# Tuning a nanobody against a bacterial DUF1844 protein

The target is a bacterial DUF1844 domain-containing protein, possibly just one domain of it: MDAKEEVLNREKESEENSKKRESENQIPPLKMSFSLFISSLGMQALMHLGEIVNPLTNKKEQDLKQAKQTIDILEILEQKTKGNLDKDEEQMLKNLLYEVMMKYVEKNK

The starting binder is a 113-residue nanobody: QVQLVESGGGLVQPGRSLRLSCAASGYYLGLYDVAWYRQAPGKQRELVASISYDGSTNYADSVKGRFTISRDNGKNTVYLQMNSLKPEDTAVYYCNVPGFDYWGQGTQVTVSS

Predicted structure:
């Protein structure tokens, strides 16, 4: 897939909305979606794996017990949503689970 | 909570460099494509550079060879390194995840002698 083409299409839609927001002096909140929910859990897992800096402390810190708990939650979500995700959601969850599981194995030696 | 914030702009002389930052909080940016746009006064917003979640990049012809988009997932941040700045690069710069209906305040870059 060509990310350039997707970016151009989404930019056209976002450009119209941005001009309206700028003229009205409003910034609408980001709508929660399944992909954002998964992404927020992914951030938590990666922070507990020490892969992402904790923005409050500015340090990479590990808590492998919390990482495992968050990974377990993601695996439960994969099971419970099977057959109910669109292609982008399914691919995002698969990619995230692969990344966090591989990092967990690496750190848990 | 869930945010995407631009920073790093400023006033610089032609030929100098700036590095812009696009930092996400509340979610993992590494799962998303990210693009930098710019808008000069009286002009339409234009795409400058994009980086996909798999690392592939794309650039507008006007900045190719001078600007570099990059990603640091450990800091949950995407960067735009802008070298050899020219007065025509003067604009407000925005980062955006394609498909999000969210635009921040942007960061002003002014290139003048």
């Amino acid at each position: 897939m060509d990310a350039k083409e997707e970016v151009l299409n989404r930019e056209k839609e976002s450009e119209e909305n941005s001009k309206k927001r700028e003229s009205e002096n409003q910034i609408p909140p980001l709508k929660m979606s399944f992909s954002l929910f998964i992404s927020s859990l992914g951030m938590q897992a990666l922070m507990h794996l020490g892969e992402i800096v904790n923005p409050l402390t500015n340090k990479k810190e590990q808590d492998l017990k919390q990482a495992k708990q968050t990974i377990d939650i993601l695996e439960i979500l994969e099971q419970k949503t099977k057959g109910n995700l669109d292609k982008d959601e399914e691919q995002m969850l698969k990619n995230l689970l692969y990344e966090v599981m591989m990092k967990y194995v690496e750190k848990n030696k | 909570q869930v945010q995407l914030v631009e920073s790093g702009g400023g006033l610089v002389q032609p030929g100098r460099s700036l590095r812009l930052s696009c930092a996400a909080s509340g979610y993992y940016l590494g799962l998303y494509d990210v693009a930098w746009y710019r808008q000069a006064p009286g002009k339409q917003r234009e795409l400058v550079a994009s980086i996909s979640y798999d690392g592939s990049t794309n650039y507008a012809d006007s900045v190719k060879g001078r600007f570099t988009i990059s990603r640091d997932n450990g800091k949950n941040t995407v960067y735009l390194q802008m070298n050899s700045l020219k007065p025509e690069d003067t604009a407000v710069y925005y980062c955006n995840v394609p498909g999000f209906d969210y635009w921040g305040q942007g960061t002003q870059v002014t290139v003048s002698s």

The site is largely helical. The binder's CDR1 lies across the target's Leu36, Ser39, Met43, Met92 and Leu96, while CDR3 reaches a target loop at Leu30. Numbering is sequential along each chain rather than by an antibody scheme.

Every structure and binding verdict here comes from computation, not experiment. Each mutant is built on the current lead, initially the starting binder, and compared with it. Swaps always refer to the binder.

## CDR1 and the CDR3 contact patch

The first mutant is L31F/D33E/G99D. Leu31 rests against the target's Ser39, Met92 and Leu96, while Asp33 and Gly99 have no steady partners. It ranks far lower, with no reliable pose. Crowding at 31 or acid at 99 could be responsible, but the swaps cannot be separated.

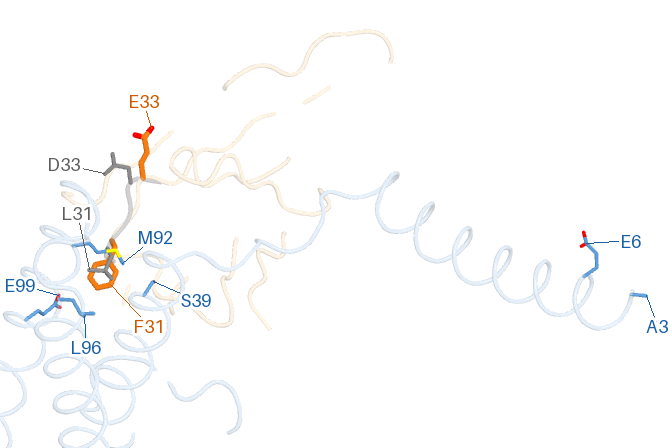
L31F and D33E near the target's Glu6, Ser39, Met92 and Leu96, with old side chains gray, new ones orange and target residues blue. Throughout, dashed lines are the polar contacts of just the one model drawn; the text goes by what most predictions agree on, which may be fewer bonds.

Y27H/Y28N/P98S replaces two CDR1 tyrosines and a proline with no steady contact. Tyr27 touches the target's Leu36 and Ser39. Tyr28 lies against its Met43, Leu46 and Ile52, and hydrogen-bonds to Glu99 and, through the backbone, Ser39. Predicted binding is weaker. In a different pose, His27 meets the target's Leu46, Ser98 meets Ser39 and Ser40, and Asn28 only grazes Glu99. Losing Tyr28's broad footprint probably matters.

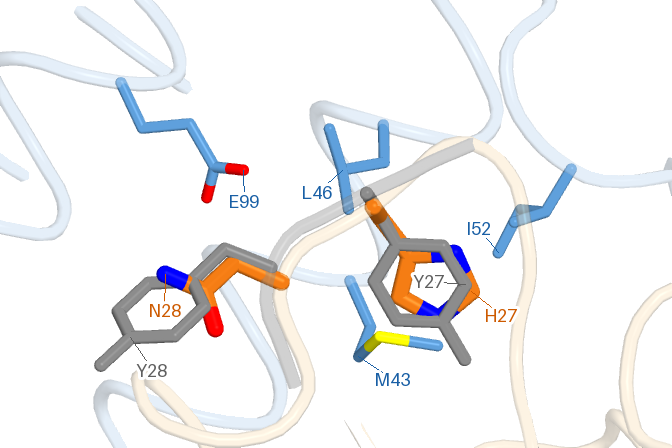
Y27H and Y28N by the target's Met43, Leu46, Ile52 and Glu99, with the old binder overlaid on the new pose.

In S52T/F100I, CDR2's Ser52 has no steady partner, and CDR3's Phe100 touches the target's Leu30 and Leu36. The mutant ranks higher and becomes the current lead. The pose shifts, Ile100 keeps only the Leu36 contact, and Thr52 still has no steady partner, so the contacts do not explain the gain.

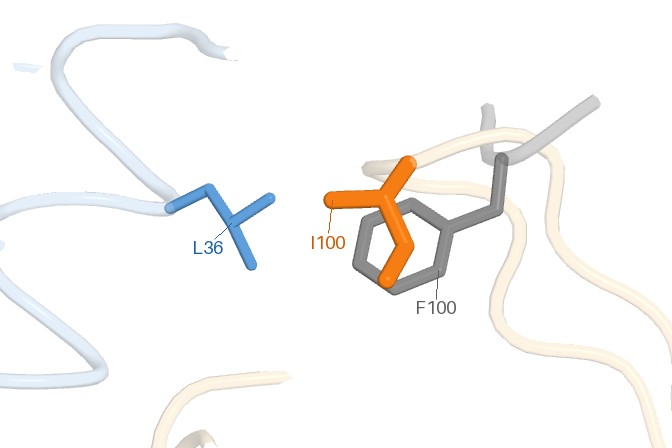
F100I beside the target's Leu36, with the old binder overlaid on the new pose.

## The aromatic side chains

Y28R/Y53W removes Tyr28 from the target's Met43, Leu46 and Ile52, and enlarges CDR2's Tyr53, which brushes the target's Asn95. The pair is computed to be strongly unfavorable, and no dependable pose emerges. Arginine could in principle pair with the target's Glu99, but probably suits the surrounding hydrophobic patch poorly.

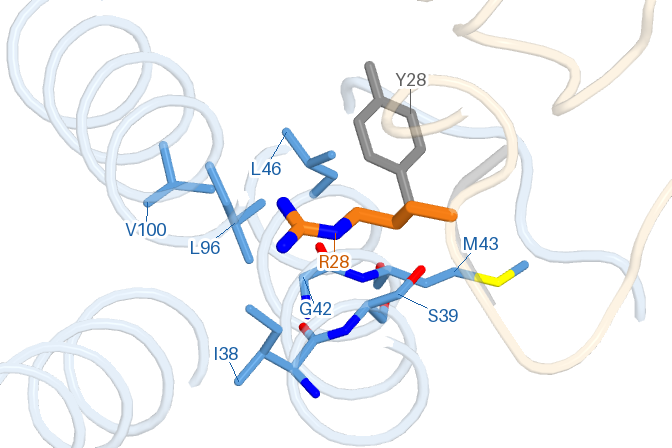
Y28R on the earlier pose, near the target's Ser39, Met43, Leu46 and Leu96.

Y53Q/Y102L changes that same Tyr53, along with CDR3's Tyr102, which leans on the target's Leu30. The ranking is essentially unchanged, so the lead stays. Gln53 and Leu102 keep the old contacts in a shifted pose, and the binder's Val2 picks up the target's Leu36. Neither ring appears essential.

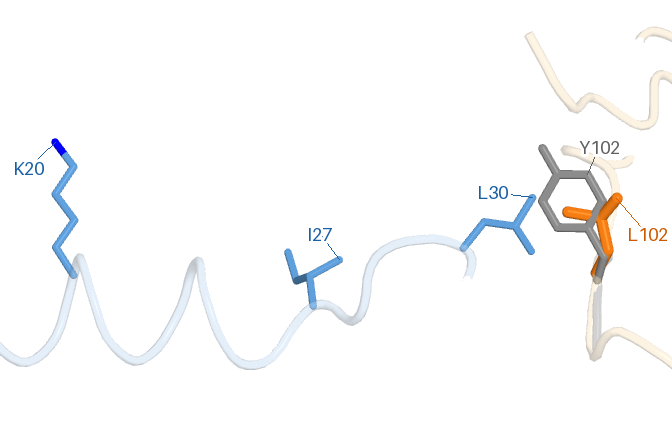
Y102L near the target's Lys20, Ile27 and Leu30.

Y27S/Y32S/Y102R takes Tyr27 off the target's Leu36 and Ser39, and Tyr102 off its Leu30. It also replaces Tyr32, which touches the target's Ser39 and Met92 and hydrogen-bonds to the Ser35 backbone. Predicted binding is much weaker, with no convincing placement. Two small serines likely cannot cover the surface that two CDR1 rings did.

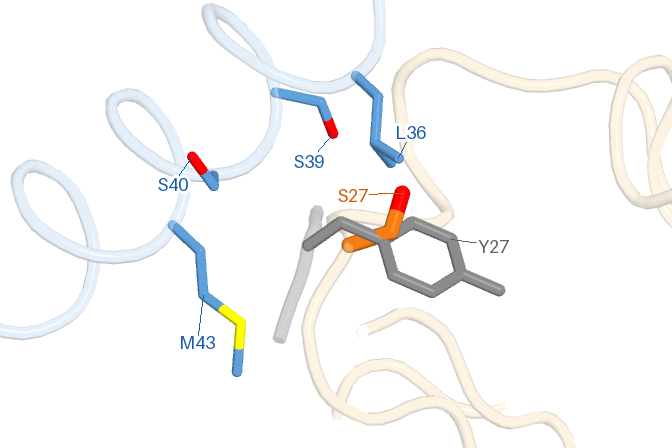
Y27S on the earlier pose, near the target's Leu36, Ser39, Ser40 and Met43.

L31I/Y32F/Y102F reshapes Leu31 and strips the hydroxyls from Tyr32 and Tyr102, altering contacts with the target's Ser35, Ser39, Met92, Leu96 and Leu30. It ranks about level and is not kept. The pose shifts: Ile31 loses the target's Met92, Phe102 adds Leu36, and Tyr28 drops one bond to Ser39. Phe32 still covers Ser35, Ser39 and Met92, suggesting that the ring matters more than its hydrogen bond.

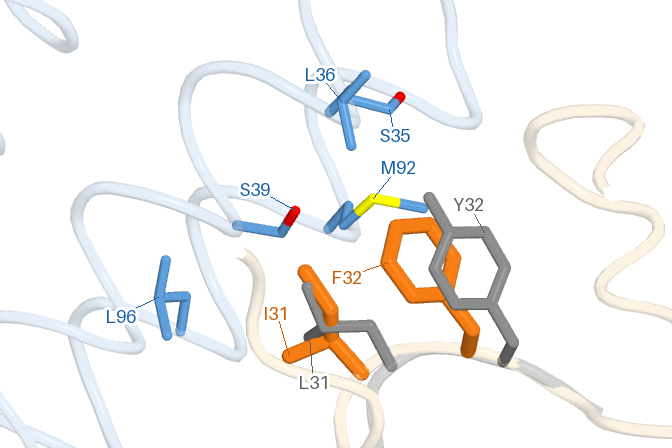
L31I and Y32F among the target's Ser35, Leu36, Ser39, Met92 and Leu96.

Y28T/L31I/Y102H alters Tyr28 on the target's Met43 patch, Leu31 on its Met92 and Leu96, and Tyr102 on its Leu30. This mutant ranks much lower and cannot be placed with confidence. Ile31 was tolerated a moment ago, so suspicion falls mainly on Thr28, probably too short to span the patch, though His102 may contribute.

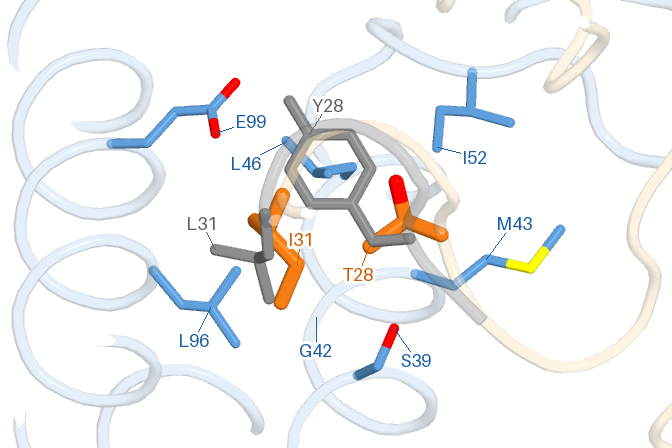
Y28T and L31I near the target's Ser39, Met43, Leu46, Ile52, Leu96 and Glu99.

## Around the target's Leu36 and Ser39

Y27F/L31V trims two residues flanking the target's Ser39: Tyr27, which also touches Leu36, and Leu31, which also touches Met92 and Leu96. Predicted binding is about the same, and the lead stands. Phe27 keeps both contacts, so the hydroxyl looks dispensable, while Val31 gives up only Ser39. In the shifted pose, Tyr28 reaches the target's Leu96, and framework Arg45 pairs with its Ser18 and Glu22.

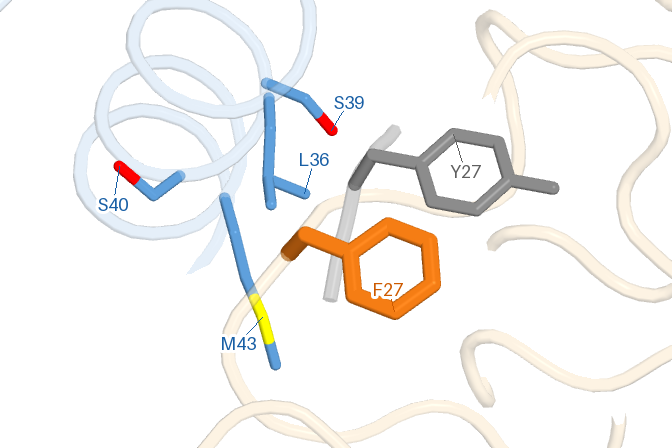
Y27F beside the target's Leu36, Ser39, Ser40 and Met43.

Y27R/I100L/Y102E changes Tyr27 and Ile100, both on the target's Leu36, and Tyr102 on its Leu30. The combination is computed to be highly unfavorable, leaving the pose uncertain. A charged, flexible arginine is plausibly a poor substitute for a ring against leucine, although the other swaps may share the blame.

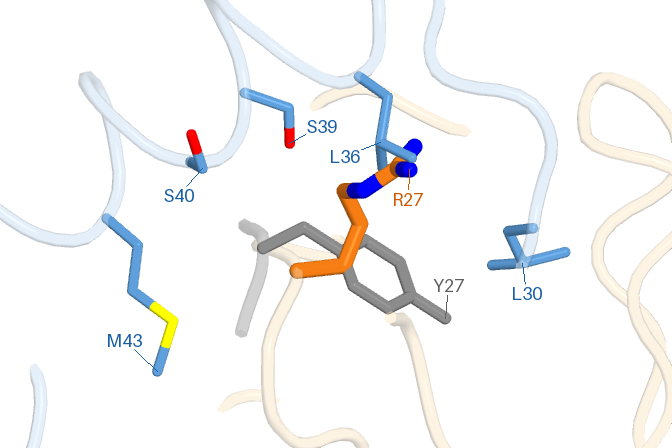
Y27R on the earlier pose, near the target's Leu30, Leu36, Ser39 and Met43.

Y27N/Y32R replaces the ring on the target's Leu36 and Ser39 and the ring on its Ser35, Ser39 and Met92. The result ranks far below the lead, without a trustworthy pose. Phenylalanine was tolerated at each position, which suggests that both prefer a flat ring to these polar chains.

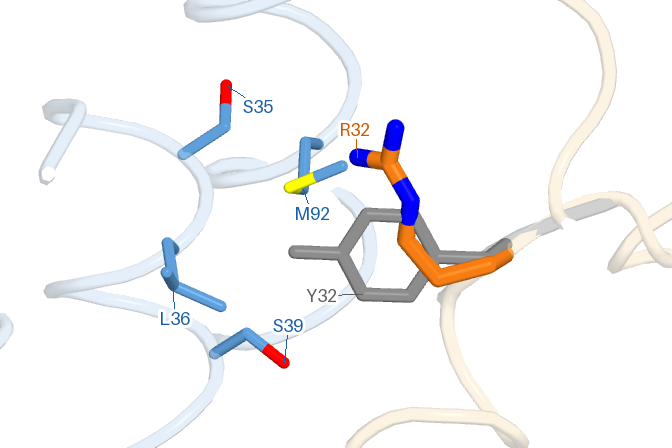
Y32R on the earlier pose, near the target's Ser35, Leu36, Ser39 and Met92.

Y27V/Y28F shrinks Tyr27, over the target's Leu36 and Ser39, and removes the Tyr28 hydroxyl, which points toward its Glu99. Predicted binding is far weaker, and the model settles on no clear pose. Hydrophobicity alone seems insufficient: the ring at 27, the hydroxyl at 28 or both may be needed.

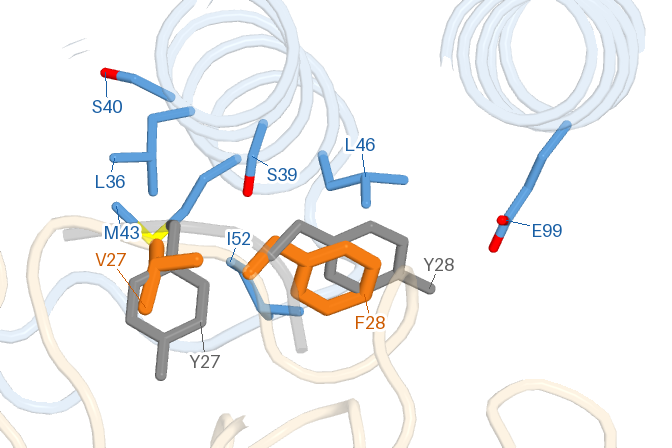
Y27V and Y28F near the target's Leu36, Ser39, Met43, Leu46, Ile52 and Glu99.

## CDR3 and the target's N-terminal helix

Y32H/G99K/Y102D changes Tyr32 on the target's Ser35, Ser39 and Met92, the unpartnered Gly99, and Tyr102 on the target's Leu30. It ranks far higher and takes over as the current lead.

His32 hydrogen-bonds to the target's Ser39 and retains Met92, while Asp102 stays on Leu30. Lys99 touches the target's Ser35 and forms a salt bridge with Asp88, despite lying near the like-charged Arg10. As the pose shifts, Tyr28 loses one bond to Ser39, but the binder's Val2, Asp33 and Ala35 reach the target's Leu36, Val7 and Glu11, respectively. The salt bridge is a plausible driver, though no swap is isolated.

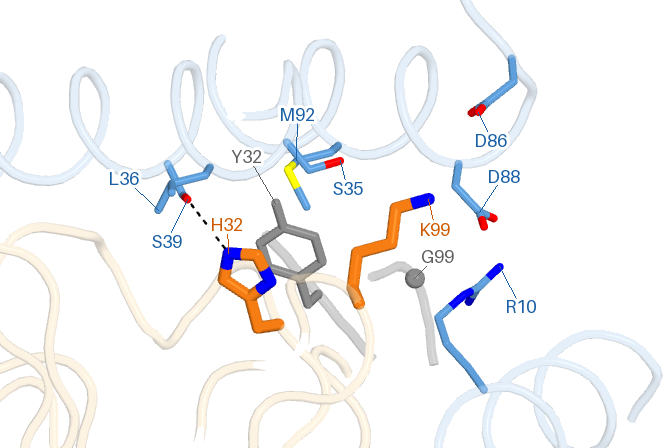
Y32H and G99K among the target's Arg10, Ser35, Ser39, Asp88 and Met92.

L31A/D33Y shortens Leu31, on the target's Ser39, Met92 and Leu96, and replaces Asp33, now against its Val7. Predicted binding is stronger, making this the current lead. Ala31 retains Met92 and Leu96, and Tyr33 covers both Val7 and Arg10. Tyr28 gains the target's Leu96, framework Tyr37 trades Glu11 and Glu15 for a hydrogen bond to Ser14, and the binder's Ala35 leaves Glu11. The new ring may add useful surface while alanine lets CDR1 settle.

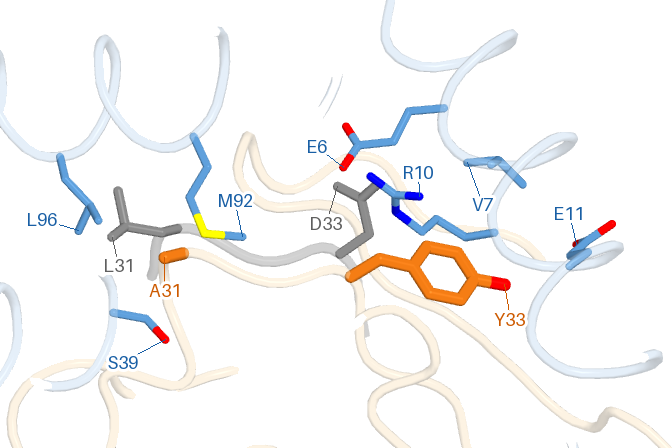
L31A and D33Y near the target's Val7, Arg10, Ser39, Met92 and Leu96.

P98V/D102A changes Asp102, by the target's Leu30, and Pro98, which now nestles against its Arg10, Glu13 and Ser14, with a backbone bond to Asn17. The mutant ranks much lower and has no credible pose. Since position 102 has accepted varied side chains, the likelier cause is losing a proline that shapes CDR3.

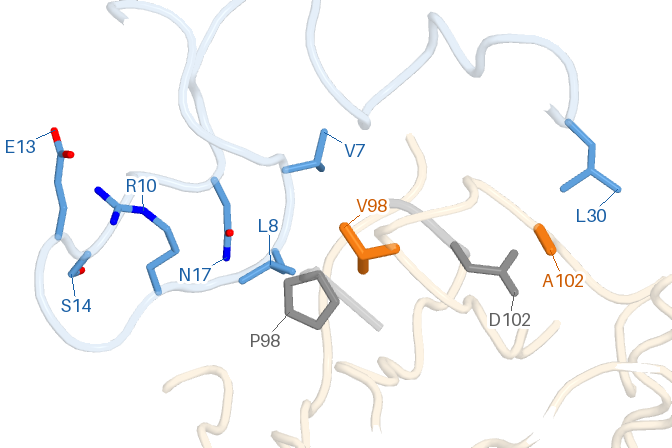
P98V and D102A near the target's Arg10, Glu13, Ser14, Asn17 and Leu30.

Y28R/K99N/I100L replaces Tyr28 on the target's Met43 patch, Lys99 at its Asp88, and Ile100 on its Ser35 and Leu36. The set is computed to be very unfavorable, with placement unresolved. Arg28 again accompanies a steep drop, and neutral Asn99 cannot form a salt bridge, so either could account for it.

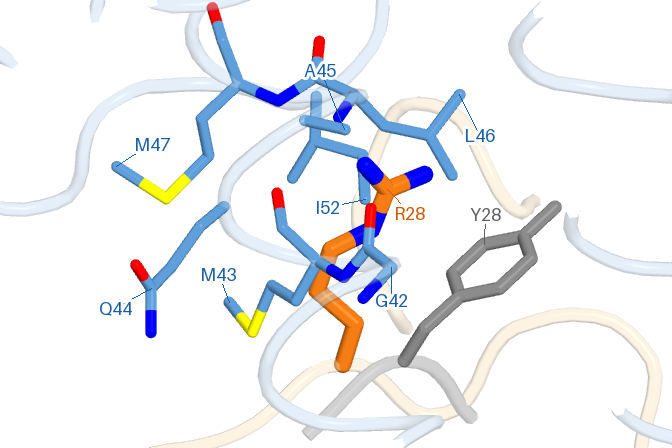
Y28R on the earlier pose, near the target's Met43, Leu46, Met47 and Ile52.

Y33W/D54E/I100L alters Tyr33 on the target's Val7 and Arg10, Asp54 just skimming its Ala3, and Ile100 on its Ser35 and Leu36. Predicted binding is weaker. Trp33 adds the target's Glu6, Glu54 has no steady partner, and Leu100 keeps the same neighbors. His32 gains the target's Ser35, but Pro98 loses Glu13 and the binder's Asp101 loses its salt bridge to Arg21. CDR3 may be nudged out of its fit.

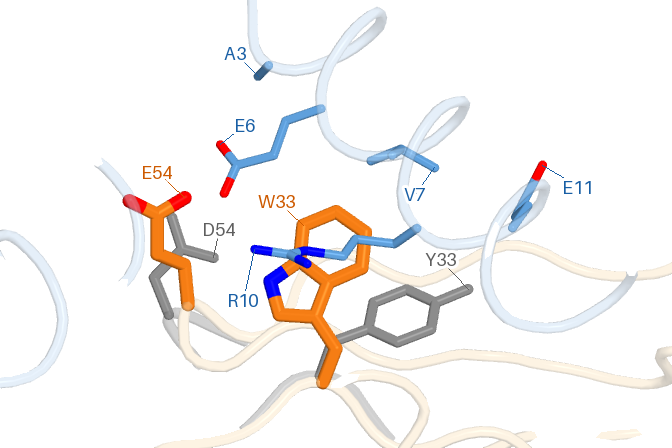
Y33W and D54E near the target's Ala3, Glu6, Val7, Arg10 and Glu11.

A31N/K99D puts a polar group where Ala31 meets the target's Met92 and Leu96, and reverses the charge of Lys99, between its Arg10 and Asp88. It ranks far lower. Asn31 keeps both neighbors, and Asp99 bridges to Arg10 instead of Asp88. The binder's Tyr27, Tyr33 and Tyr53 lose the target's Ser40, Val7 and Asn95, respectively. The new bridge apparently cannot offset an acid near Asp88, an amide against hydrophobic residues, or both.

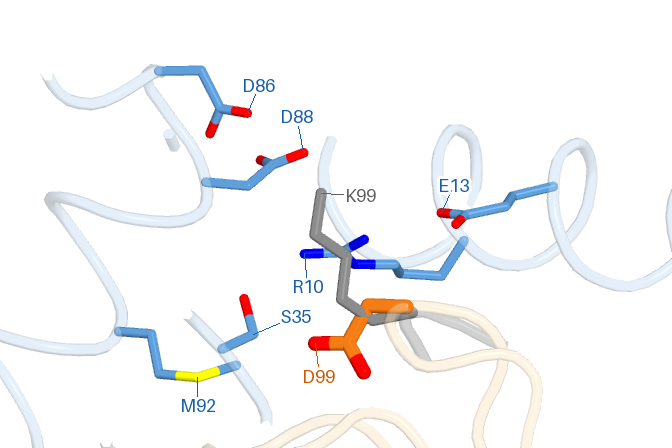
K99D among the target's Arg10, Glu13, Ser35, Asp86, Asp88 and Met92.

## What this target wants

The best design carries L31A/Y32H/D33Y/S52T/G99K/F100I/Y102D and ranks far above the start, with a confidently predicted interface: QVQLVESGGGLVQPGRSLRLSCAASGYYLGAHYVAWYRQAPGKQRELVASITYDGSTNYADSVKGRFTISRDNGKNTVYLQMNSLKPEDTAVYYCNVPKIDDWGQGTQVTVSS

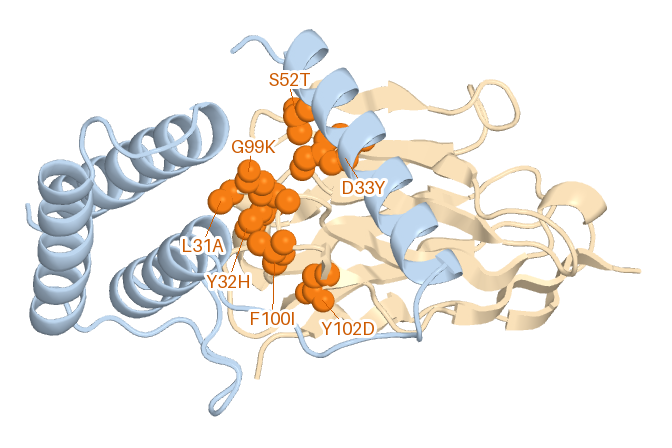
The final complex, with the target pale blue, the binder pale orange and side chains changed from the start as orange spheres.

In CDR1, the predictions favor tyrosine at 28, spanning the target's Met43, Leu46, Ile52 and Leu96 and hydrogen-bonding to its Glu99. They favor tyrosine or phenylalanine at 27 over the target's Leu36, a modest nonpolar residue at 31 against Met92 and Leu96, a ring such as histidine at 32 by Ser39, and tyrosine at 33 over Val7 and Arg10.

In CDR3, they favor proline at 98 against the target's N-terminal helix, lysine at 99 facing its Asp88, and isoleucine at 100 on its Leu36. The binder's Asp101 pairs with the target's Arg21, and framework Tyr37 and Trp103 extend the contact along that helix. Positions 53 and 102 look more forgiving.

These preferences come from combined swaps, so each is an inference. The predictions argue against replacing Tyr28, against small or charged residues at 27 and 32, against bulky or polar ones at 31, and against an acid at 99.